Student: The target is a DUF4351 domain-containing protein from Cylindrospermopsis, possibly just one domain of it: MVIRQLTRRLGELSERRVGQIRQLSVPQLEELAESLLDFRQVSDLEAWLKDAEKSNDLKPQVDIQNGNQLDV

The starting antibody Fv is: VH: QVQLVQSGAEVKKPGASVKVSCRASGYISKMDILHWVRQAPGQGLEWMGWSLFGNGKTNYTQKFQGRVTLTTDTSINTAYMELSRLRPDDTAVYYCAREDIIGSGSDVLDPWGQGTLVTVSS VL: QSVLTQPPSASGSPGQSVTISCTGTSNDVGRLDDVSWYQHHPGKAPKLMIYEVSKRPSGVPDRFSGSKSGNTASLTVSGLQAEDEADYYCNSFGSGDTVVFGGGTKLTVL

This is the structural model for those sequences.
């Protein structure tokens, strides 16, 4: 399991990081499993999670025109 | 570009519960973490807990364990804080704040909601 | 009682510099490698001024600066202006993903 591999390499992970990892898709977990082989510190995991969020399934959401409804 | 908009002020009696909402206008990620912080009159900022927006995982400070419940509703981009068995010293302004993984970096609270005054009096 | 200790007040005249300290214990929060600083005007939401000890978010003037030495983080406000009068809080994350705020410092512009 990816969390066990990360724990062996980096030590115990914070509950925030565990929660974020558990939300990853199967393809994302497979990518993480390959990338973690190069991790040396927790900040490497944090950078990977940030890059995964930027490059993935998140649509750019620009609701500025709806700002009047959202300014409540 | 994200704003956090909280529900309006509340007046409660001791023993009641209050549920404060925090709605994100604009994009919020399943990776985002919502923190709740309060400020009682004449006091500093006091952290209560956090929830992970995507799945509702929580962590509470020991002081509020058993009285606070943090939830999320991803369908309406809203987080909730419910505090039960209210006492007069729970009178405070309650803030939600986002931990922004993309923007300012981890371990940072930005933005904050405008605050919700909860008054507990008999 | 906070594990991050700030002076309760600080003051300076317009145009001068003021430094606010934030001292942690040597335990979980004592290193202060992740320190953030928040400005709080009464009636408004807190505003992020400094993160990761010394970084400024976009839109924060460069007269706000942060530093750390040992177990003490510092916020320096140079070129002091009337609108800088506010409460200032340091913040660090403790072990187990807890969040710790300092007790706050009321900055007065004389």
């Amino acid at each position: 399991m990816v969390i066990r591999q990360l724990t062996r390499r980096l030590g115990e992970l914070s509950e925030r990081r565990v929660g974020q990892i558990r939300q990853l898709s199967v393809p994302q977990l497979e990518e993480l499993a390959e990338s973690l082989l190069d991790f040396r510190q927790v900040s490497d995991l944090e950078a990977w999670l940030k890059d995964a969020e930027k490059s993935n399934d998140l649509k750019p959401q620009v609701d500025i025109q709806n700002g009047n409804q959202l300014d409540v | 570009q994200v704003q956090l908009v909280q529900s309006g002020a509340e007046v409660k009696k001791p023993g009641a519960s209050v549920k404060v909402s925090c709605r994100a206008s604009g994009y919020i990620s399943k990776m985002d973490i919502l923190h709740w912080v309060r400020q009682a009159p004449g006091q500093g900022l006091e952290w209560m807990g956090w929830s992970l927006f995507g799945n509702g995982k929580t962590n509470y400070t020991q002081k509020f364990q058993g009285r606070v419940t943090l939830t999320t509703d991803t369908s309406i981009n809203t987080a909730y804080m419910e505090l039960s068995r209210l006492r007069p010293d729970d009178t405070a302004v309650y803030y939600c704040a986002r931990e922004d993984i993309i923007g300012s970096g981890s371990d940072v609270l930005d933005p904050w909601g405008q605050g919700t005054l909860v008054t507990v009096s008999s | 009682q906070s594990v991050l200790t700030q002076p309760p007040s600080a003051s300076g005249s317009p145009g001068q510099s003021v430094t606010i300290s934030c001292t942690g214990t040597s335990n979980d929060v004592g290193r202060l490698d992740d320190v953030s600083w928040y400005q709080h005007h009464p009636g408004k939401a807190p505003k992020l001024m400094i993160y990761e000890v010394s970084k400024r978010p976009s839109g924060v003037p460069d007269r706000f600066s942060g530093s750390k030495s040992g177990n003490t983080a510092s916020l320096t406000v140079s070129g002091l202006q009337a609108e800088d009068e506010a409460d200032y809080y340091c913040n660090s994350f403790g072990s187990g993903d807890t969040v710790v705020f300092g007790g706050g410092t009321k900055l007065t512009v004389l």

Tutor: Every structure and binding effect here is a computer prediction, not a measurement.

Student: Numbering each chain sequentially, does heavy p.Met31Leu/p.Lys57Ser affect binding?

Tutor: It doesn't appear to; predicted binding is about the same. The replacements lie in CDR-H1 and CDR-H2, but the Fv finds no reliable placement on the target with or without them, so there are no contacts to compare. The starting sequence remains the working design.

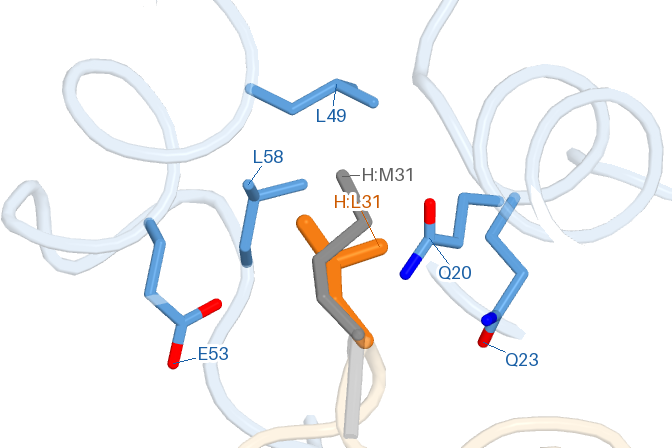
Heavy p.Met31Leu near target Gln20, Leu49 and Glu53, with the old binder laid onto the new pose, the old side chain gray, the new one orange and target residues blue. Here and below, any dashes link polar atoms that lie close in one sampled model; the description keeps to bonds found in a majority of the models.

Student: I only have budget for mutants that improve binding. Does heavy p.Phe53Tyr qualify?

Tutor: It doesn't; predicted binding is flat. The replacement adds a hydroxyl to a CDR-H2 ring, but the tyrosine makes no consistent contact with the target. Heavy Phe53 stays.

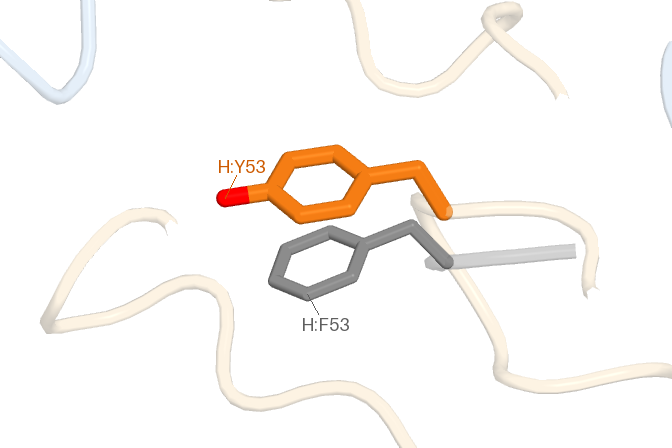
Heavy p.Phe53Tyr, with no target residue close enough to show.

Student: Suppose I say heavy p.Ile101Phe would impair recognition. True?

Tutor: Not true; predicted recognition improves greatly. With isoleucine at this CDR-H3 position, the Fv has no settled pose. Phenylalanine packs against target Arg17, Gln20, Glu46, Leu49 and Lys50. Its broad ring probably anchors the Fv by lying against the leucine and the hydrocarbon stems of those polar side chains. This becomes the working design.

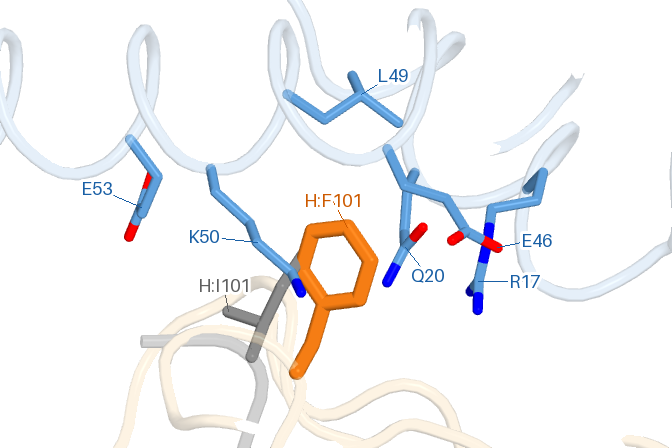
Heavy p.Ile101Phe among target Arg17, Gln20, Glu46, Leu49 and Lys50.

Student: Does heavy p.Ser29Gly/p.Leu52Asn make a difference?

Tutor: It seems to: modelled binding weakens sharply. In the working design, heavy Ser29 hydrogen-bonds to target Glu53, and heavy Leu52 rests on target Gly19, Gln20 and Gln23. The mutant has no dependable pose. Losing a hydroxyl, loosening CDR-H1 or making a hydrophobic contact polar could each contribute, and the pair doesn't separate them.

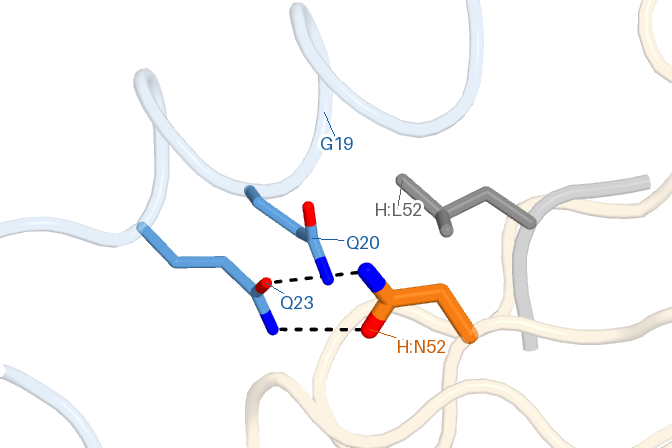
Heavy p.Leu52Asn beside target Gly19, Gln20 and Gln23.

Student: Would light p.Asp97Glu earn a place in my budget?

Tutor: No; predicted binding goes down. In CDR-L3, the aspartate packs against target Ser14, Glu15 and Arg16, hydrogen-bonds to the Glu15 backbone and forms a salt bridge with Arg16. Glutamate keeps the Ser14 and Glu15 contacts but loses Arg16. The charge is unchanged, so the extra methylene probably misplaces the carboxylate.

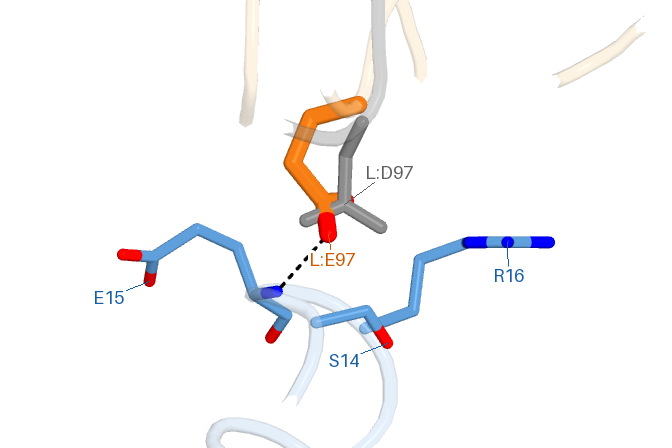
Light p.Asp97Glu beside target Ser14, Glu15 and Arg16.

Student: True or false: heavy p.Ser29Pro with light p.Asp97Asn would impair recognition.

Tutor: True, it is predicted to suffer badly. Proline removes the hydroxyl that bonds to target Glu53, asparagine removes the charge that pairs with target Arg16, and no reliable pose remains. This mutant alone can't assign the blame. Neither replacement is kept.

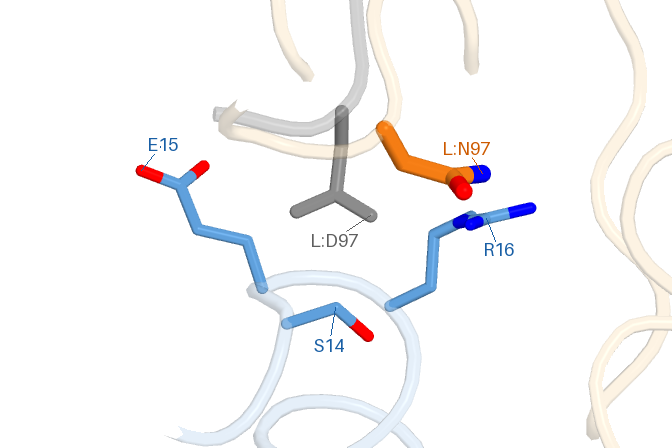
Light p.Asp97Asn, laid onto the earlier pose, near target Ser14, Glu15 and Arg16.

Student: Tell me whether heavy p.Tyr27Glu affects binding.

Tutor: It seems to: computed binding falls a long way. This CDR-H1 tyrosine hydrogen-bonds to target Glu53 and Asp57 and packs against the latter. Glutamate holds no lasting contact, and light Asp97 also loses its packing on target Glu15. An acid facing other acids is probably repelled where a neutral hydroxyl is welcome.

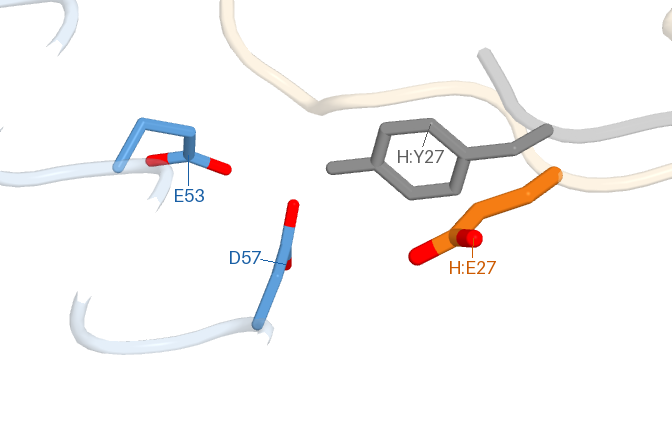
Heavy p.Tyr27Glu with target Glu53 and Asp57.

Student: Is heavy p.Leu52Phe worth paying for?

Tutor: No; expected binding drops steeply. The ring keeps target Gly19 and Gln20 but trades Gln23 for Arg16. Heavy Asn55 loses its backbone hydrogen bond to target Gln23, heavy Lys57 its packing on target Glu15, and heavy Lys30 its packing on target Glu53. New contacts, including a salt bridge from heavy Glu99 to target Arg17, don't compensate. The ring may be too bulky to sit against this helix without shifting the interface.

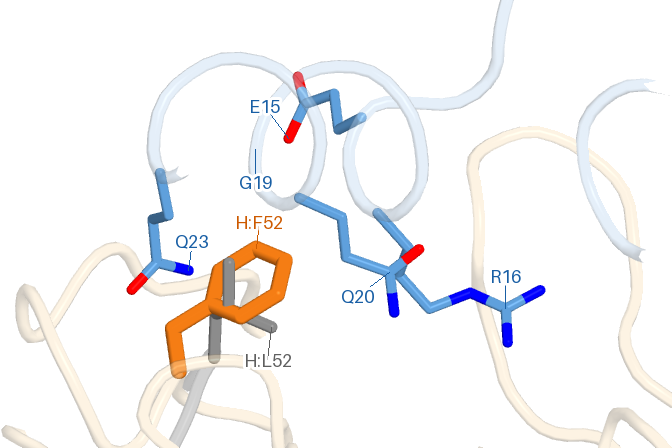
Heavy p.Leu52Phe near target Arg16, Gly19, Gln20 and Gln23.

Student: Would it be true to say heavy p.Phe101Leu impairs recognition?

Tutor: Yes, severely, according to the prediction. The packing that spans target Arg17 to Lys50 gives way to no trustworthy pose at all. Leucine and the original isoleucine are both hydrophobic, so this site seems to need the size or flat face of the ring as well.

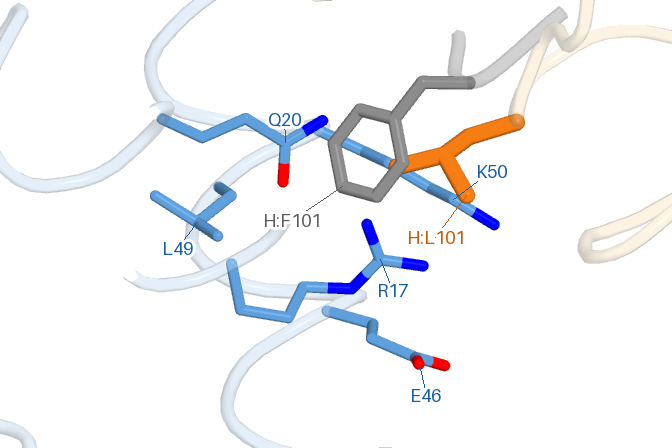
Heavy p.Phe101Leu, laid onto the earlier pose, among target Arg17, Gln20, Glu46, Leu49 and Lys50.

Student: Does heavy p.Met31Asp change anything?

Tutor: It seems to: predicted binding is much weaker. Methionine packs against target Gln20 and Glu53 while its backbone hydrogen-bonds to Gln20. With aspartate the pose dissolves, plausibly because a short acid covers less surface and brings negative charge close to target Glu53. The earlier leucine says little, since that design had no pose to lose.

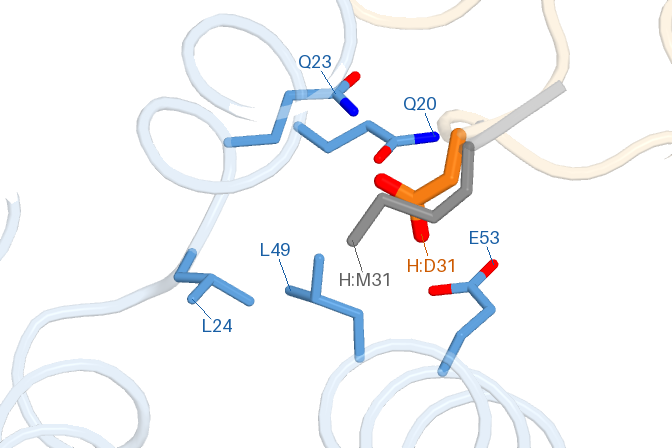
Heavy p.Met31Asp, laid onto the earlier pose, near target Gln20, Leu49 and Glu53.

Student: Does heavy p.Ser106Arg qualify as an improvement?

Tutor: It doesn't; modelled binding is level. This CDR-H3 serine only grazes target Arg17, and arginine only grazes target Glu46. Opposite charges are near each other, but no salt bridge forms. The working design still carries just heavy p.Ile101Phe.

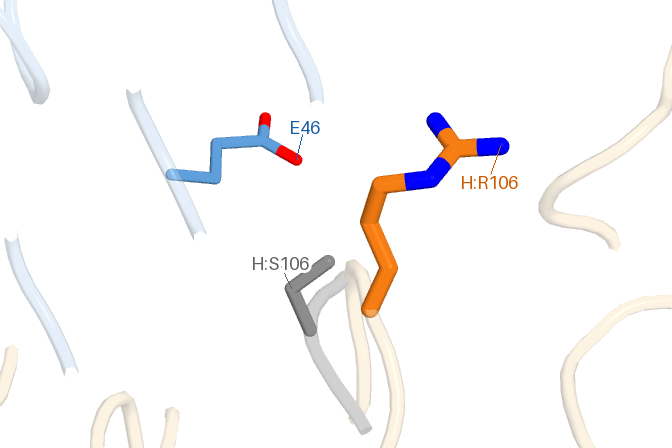
Heavy p.Ser106Arg near target Glu46, with the old binder laid onto the new pose.

Student: Here is a claim: heavy p.Ser29Pro/p.Ile102Val would impair recognition. True?

Tutor: Not true; predicted recognition improves, and this becomes the working design. Proline gives up serine's hydrogen bond but still packs on target Glu53. Valine, like isoleucine, packs on target Glu53 and Lys54. Nearby, heavy Lys30 exchanges packing on target Glu53 for a backbone hydrogen bond, and heavy Met31 reaches target Leu49, while heavy Tyr27 loses its bond to target Glu53 and its packing on target Asp57. A stiffer CDR-H1 or a smaller CDR-H3 side chain may let the loops settle, but neither replacement can be credited alone.

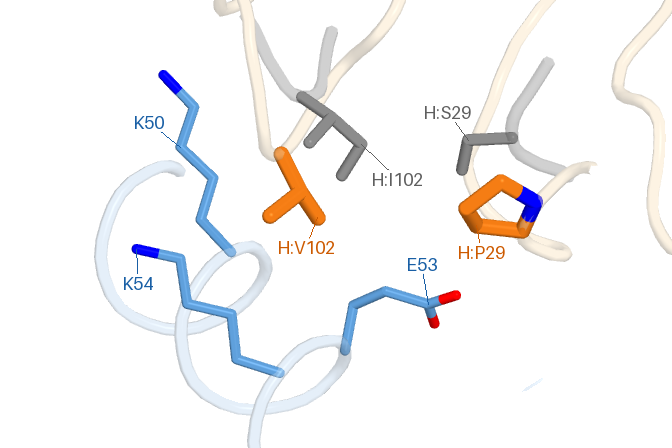
Heavy p.Ser29Pro/p.Ile102Val beside target Lys50, Glu53 and Lys54.

Student: Does light p.Gly96Ser affect binding?

Tutor: It doesn't appear to in the model. This CDR-L3 glycine just brushes target Arg16, and serine has no regular contact, so little seems to be at stake. The glycine stays.

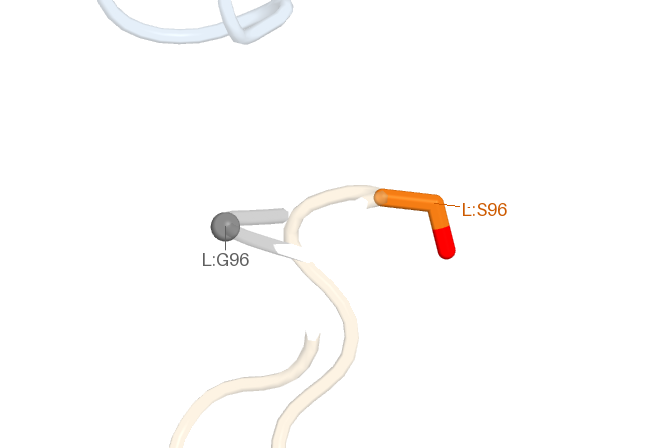
Light p.Gly96Ser, with the old binder laid onto the new pose and no target residue close enough to show.

Student: Should my budget cover light p.Phe93Ile?

Tutor: No; computed binding is about the same. Both side chains pack against target Arg16, which suggests that this CDR-L3 position can offer a hydrophobic surface without needing a ring. The replacement isn't kept.

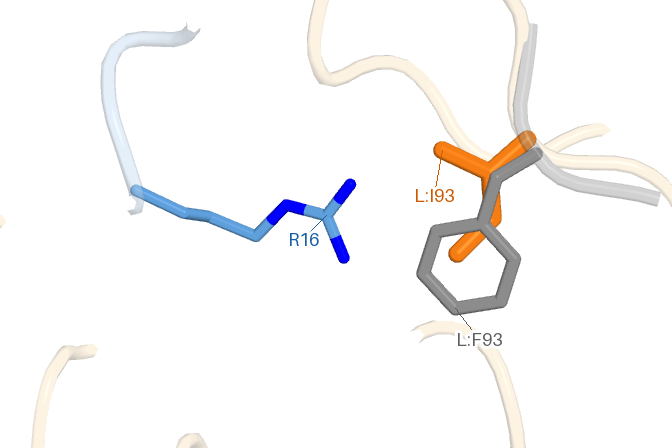
Light p.Phe93Ile against target Arg16.

Student: Light p.Asp97Leu would impair recognition. Is that so?

Tutor: It is, and the predicted loss is large. In the working design, the aspartate hydrogen-bonds to the backbone of target Glu15 and Arg16 and pairs with the Arg16 charge. Leucine has a similar branched shape but no polar group to offer, which probably explains why the Fv no longer finds a clear pose.

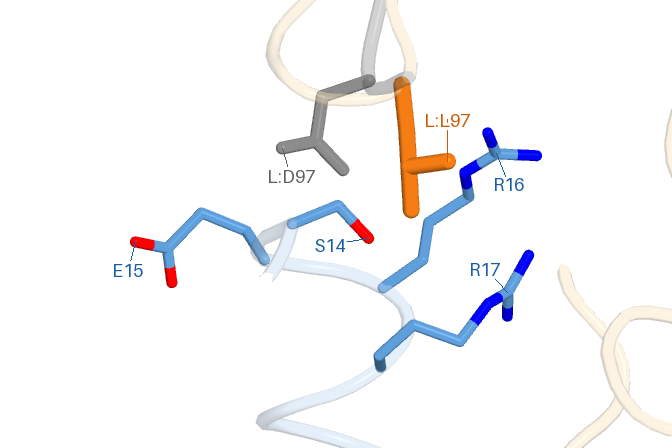
Light p.Asp97Leu, laid onto the earlier pose, near target Ser14, Glu15, Arg16 and Arg17.

Student: Does heavy p.Val108Arg have any effect?

Tutor: It seems to: predicted binding improves, and the mutant becomes the working design. Neither valine nor arginine at this CDR-H3 position touches the target consistently, though heavy Met31 gains a backbone hydrogen bond to target Glu53. The effect may be indirect; the contacts don't really explain it.

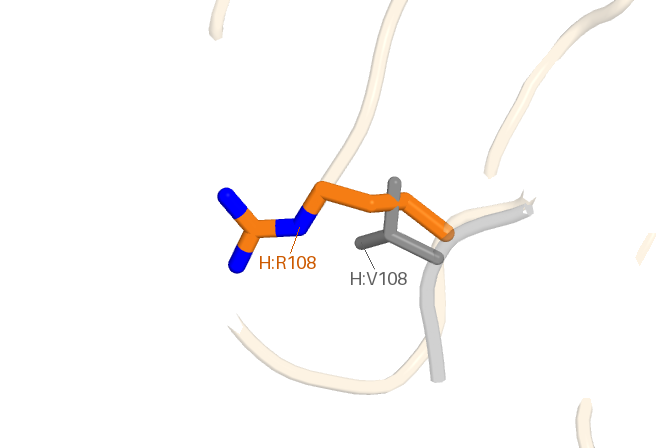
Heavy p.Val108Arg, with the old binder laid onto the new pose and no target residue close enough to show.

Student: Does heavy p.Lys57Ala with light p.Gly94Ala make the cut?

Tutor: It doesn't; expected binding is flat. The lysine packs on target Glu15 and Gly19 and forms a salt bridge with Glu15, but also sits near the like charge of target Arg22. Alanine gives up attraction and repulsion together, and they may roughly cancel. Light position 94 makes no sustained contact either way. Neither replacement is kept.

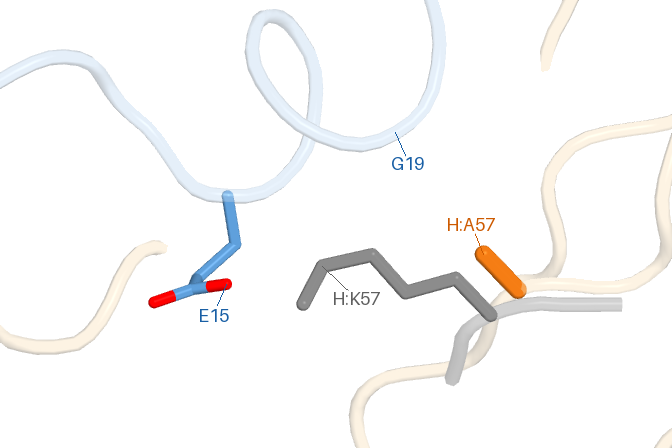
Heavy p.Lys57Ala near target Glu15 and Gly19.

Student: Would light p.Asp97Asn on its own impair recognition?

Tutor: Yes, predicted recognition is greatly impaired. Asparagine has aspartate's size and can hydrogen-bond, but it cannot form the salt bridge with target Arg16, and no stable pose emerges. This replacement could thus account for the earlier loss alongside heavy p.Ser29Pro. Taken with glutamate and leucine, it suggests that both charge and length matter here.

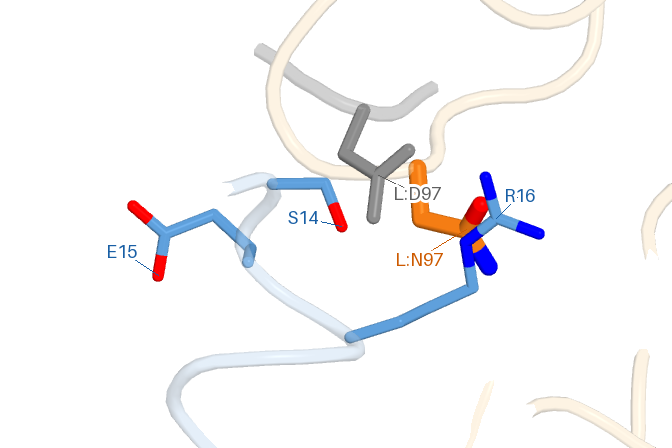
Light p.Asp97Asn, laid onto the earlier pose, beside target Ser14, Glu15 and Arg16.

Student: Which design comes out best overall?

Tutor: The one carrying heavy p.Ser29Pro/p.Ile101Phe/p.Ile102Val/p.Val108Arg, which has a confidently modelled interface and far better predicted binding than the start: VH: QVQLVQSGAEVKKPGASVKVSCRASGYIPKMDILHWVRQAPGQGLEWMGWSLFGNGKTNYTQKFQGRVTLTTDTSINTAYMELSRLRPDDTAVYYCAREDFVGSGSDRLDPWGQGTLVTVSS VL: QSVLTQPPSASGSPGQSVTISCTGTSNDVGRLDDVSWYQHHPGKAPKLMIYEVSKRPSGVPDRFSGSKSGNTASLTVSGLQAEDEADYYCNSFGSGDTVVFGGGTKLTVL

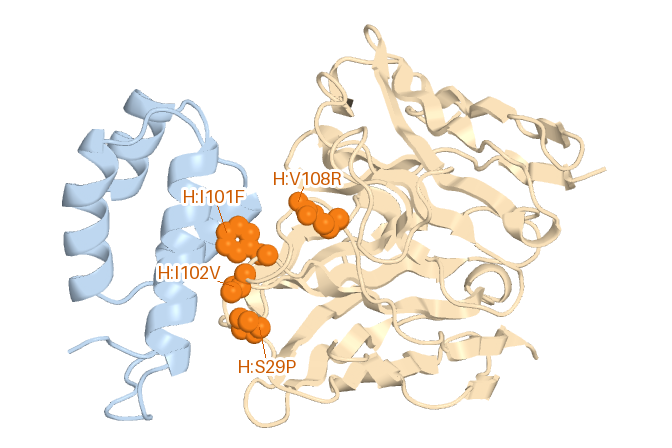
The final complex, with the target pale blue, the binder pale orange and the side chains that differ from the start as orange spheres.

Student: So what does this target want from a binder?

Tutor: The predictions favor an aromatic ring at heavy 101, bridging the helical surface formed by target Arg17, Gln20, Glu46, Leu49 and Lys50. They also favor a short acid at light 97, meeting target Arg16 and the neighboring backbone. Heavy Glu99 and Asp107 form salt bridges with the same arginine, while heavy Ile33, heavy Trp50 and light Phe93 pack against it.

Around target Glu53, they favor neutral side chains: heavy Tyr27, whose hydrogen bond to it is back in the final design, heavy Met31, and heavy Pro29 together with Val102. Leucine suits heavy 52, over target Gly19, and arginine at heavy 108 helps for unclear reasons.

They disfavor acids at heavy 27 or 31, a bulky ring at heavy 52, leucine or isoleucine at heavy 101, and lengthening or neutralizing light Asp97. The replacements at heavy 57 and 106 and light 93, 94 and 96 leave predicted binding much as it is.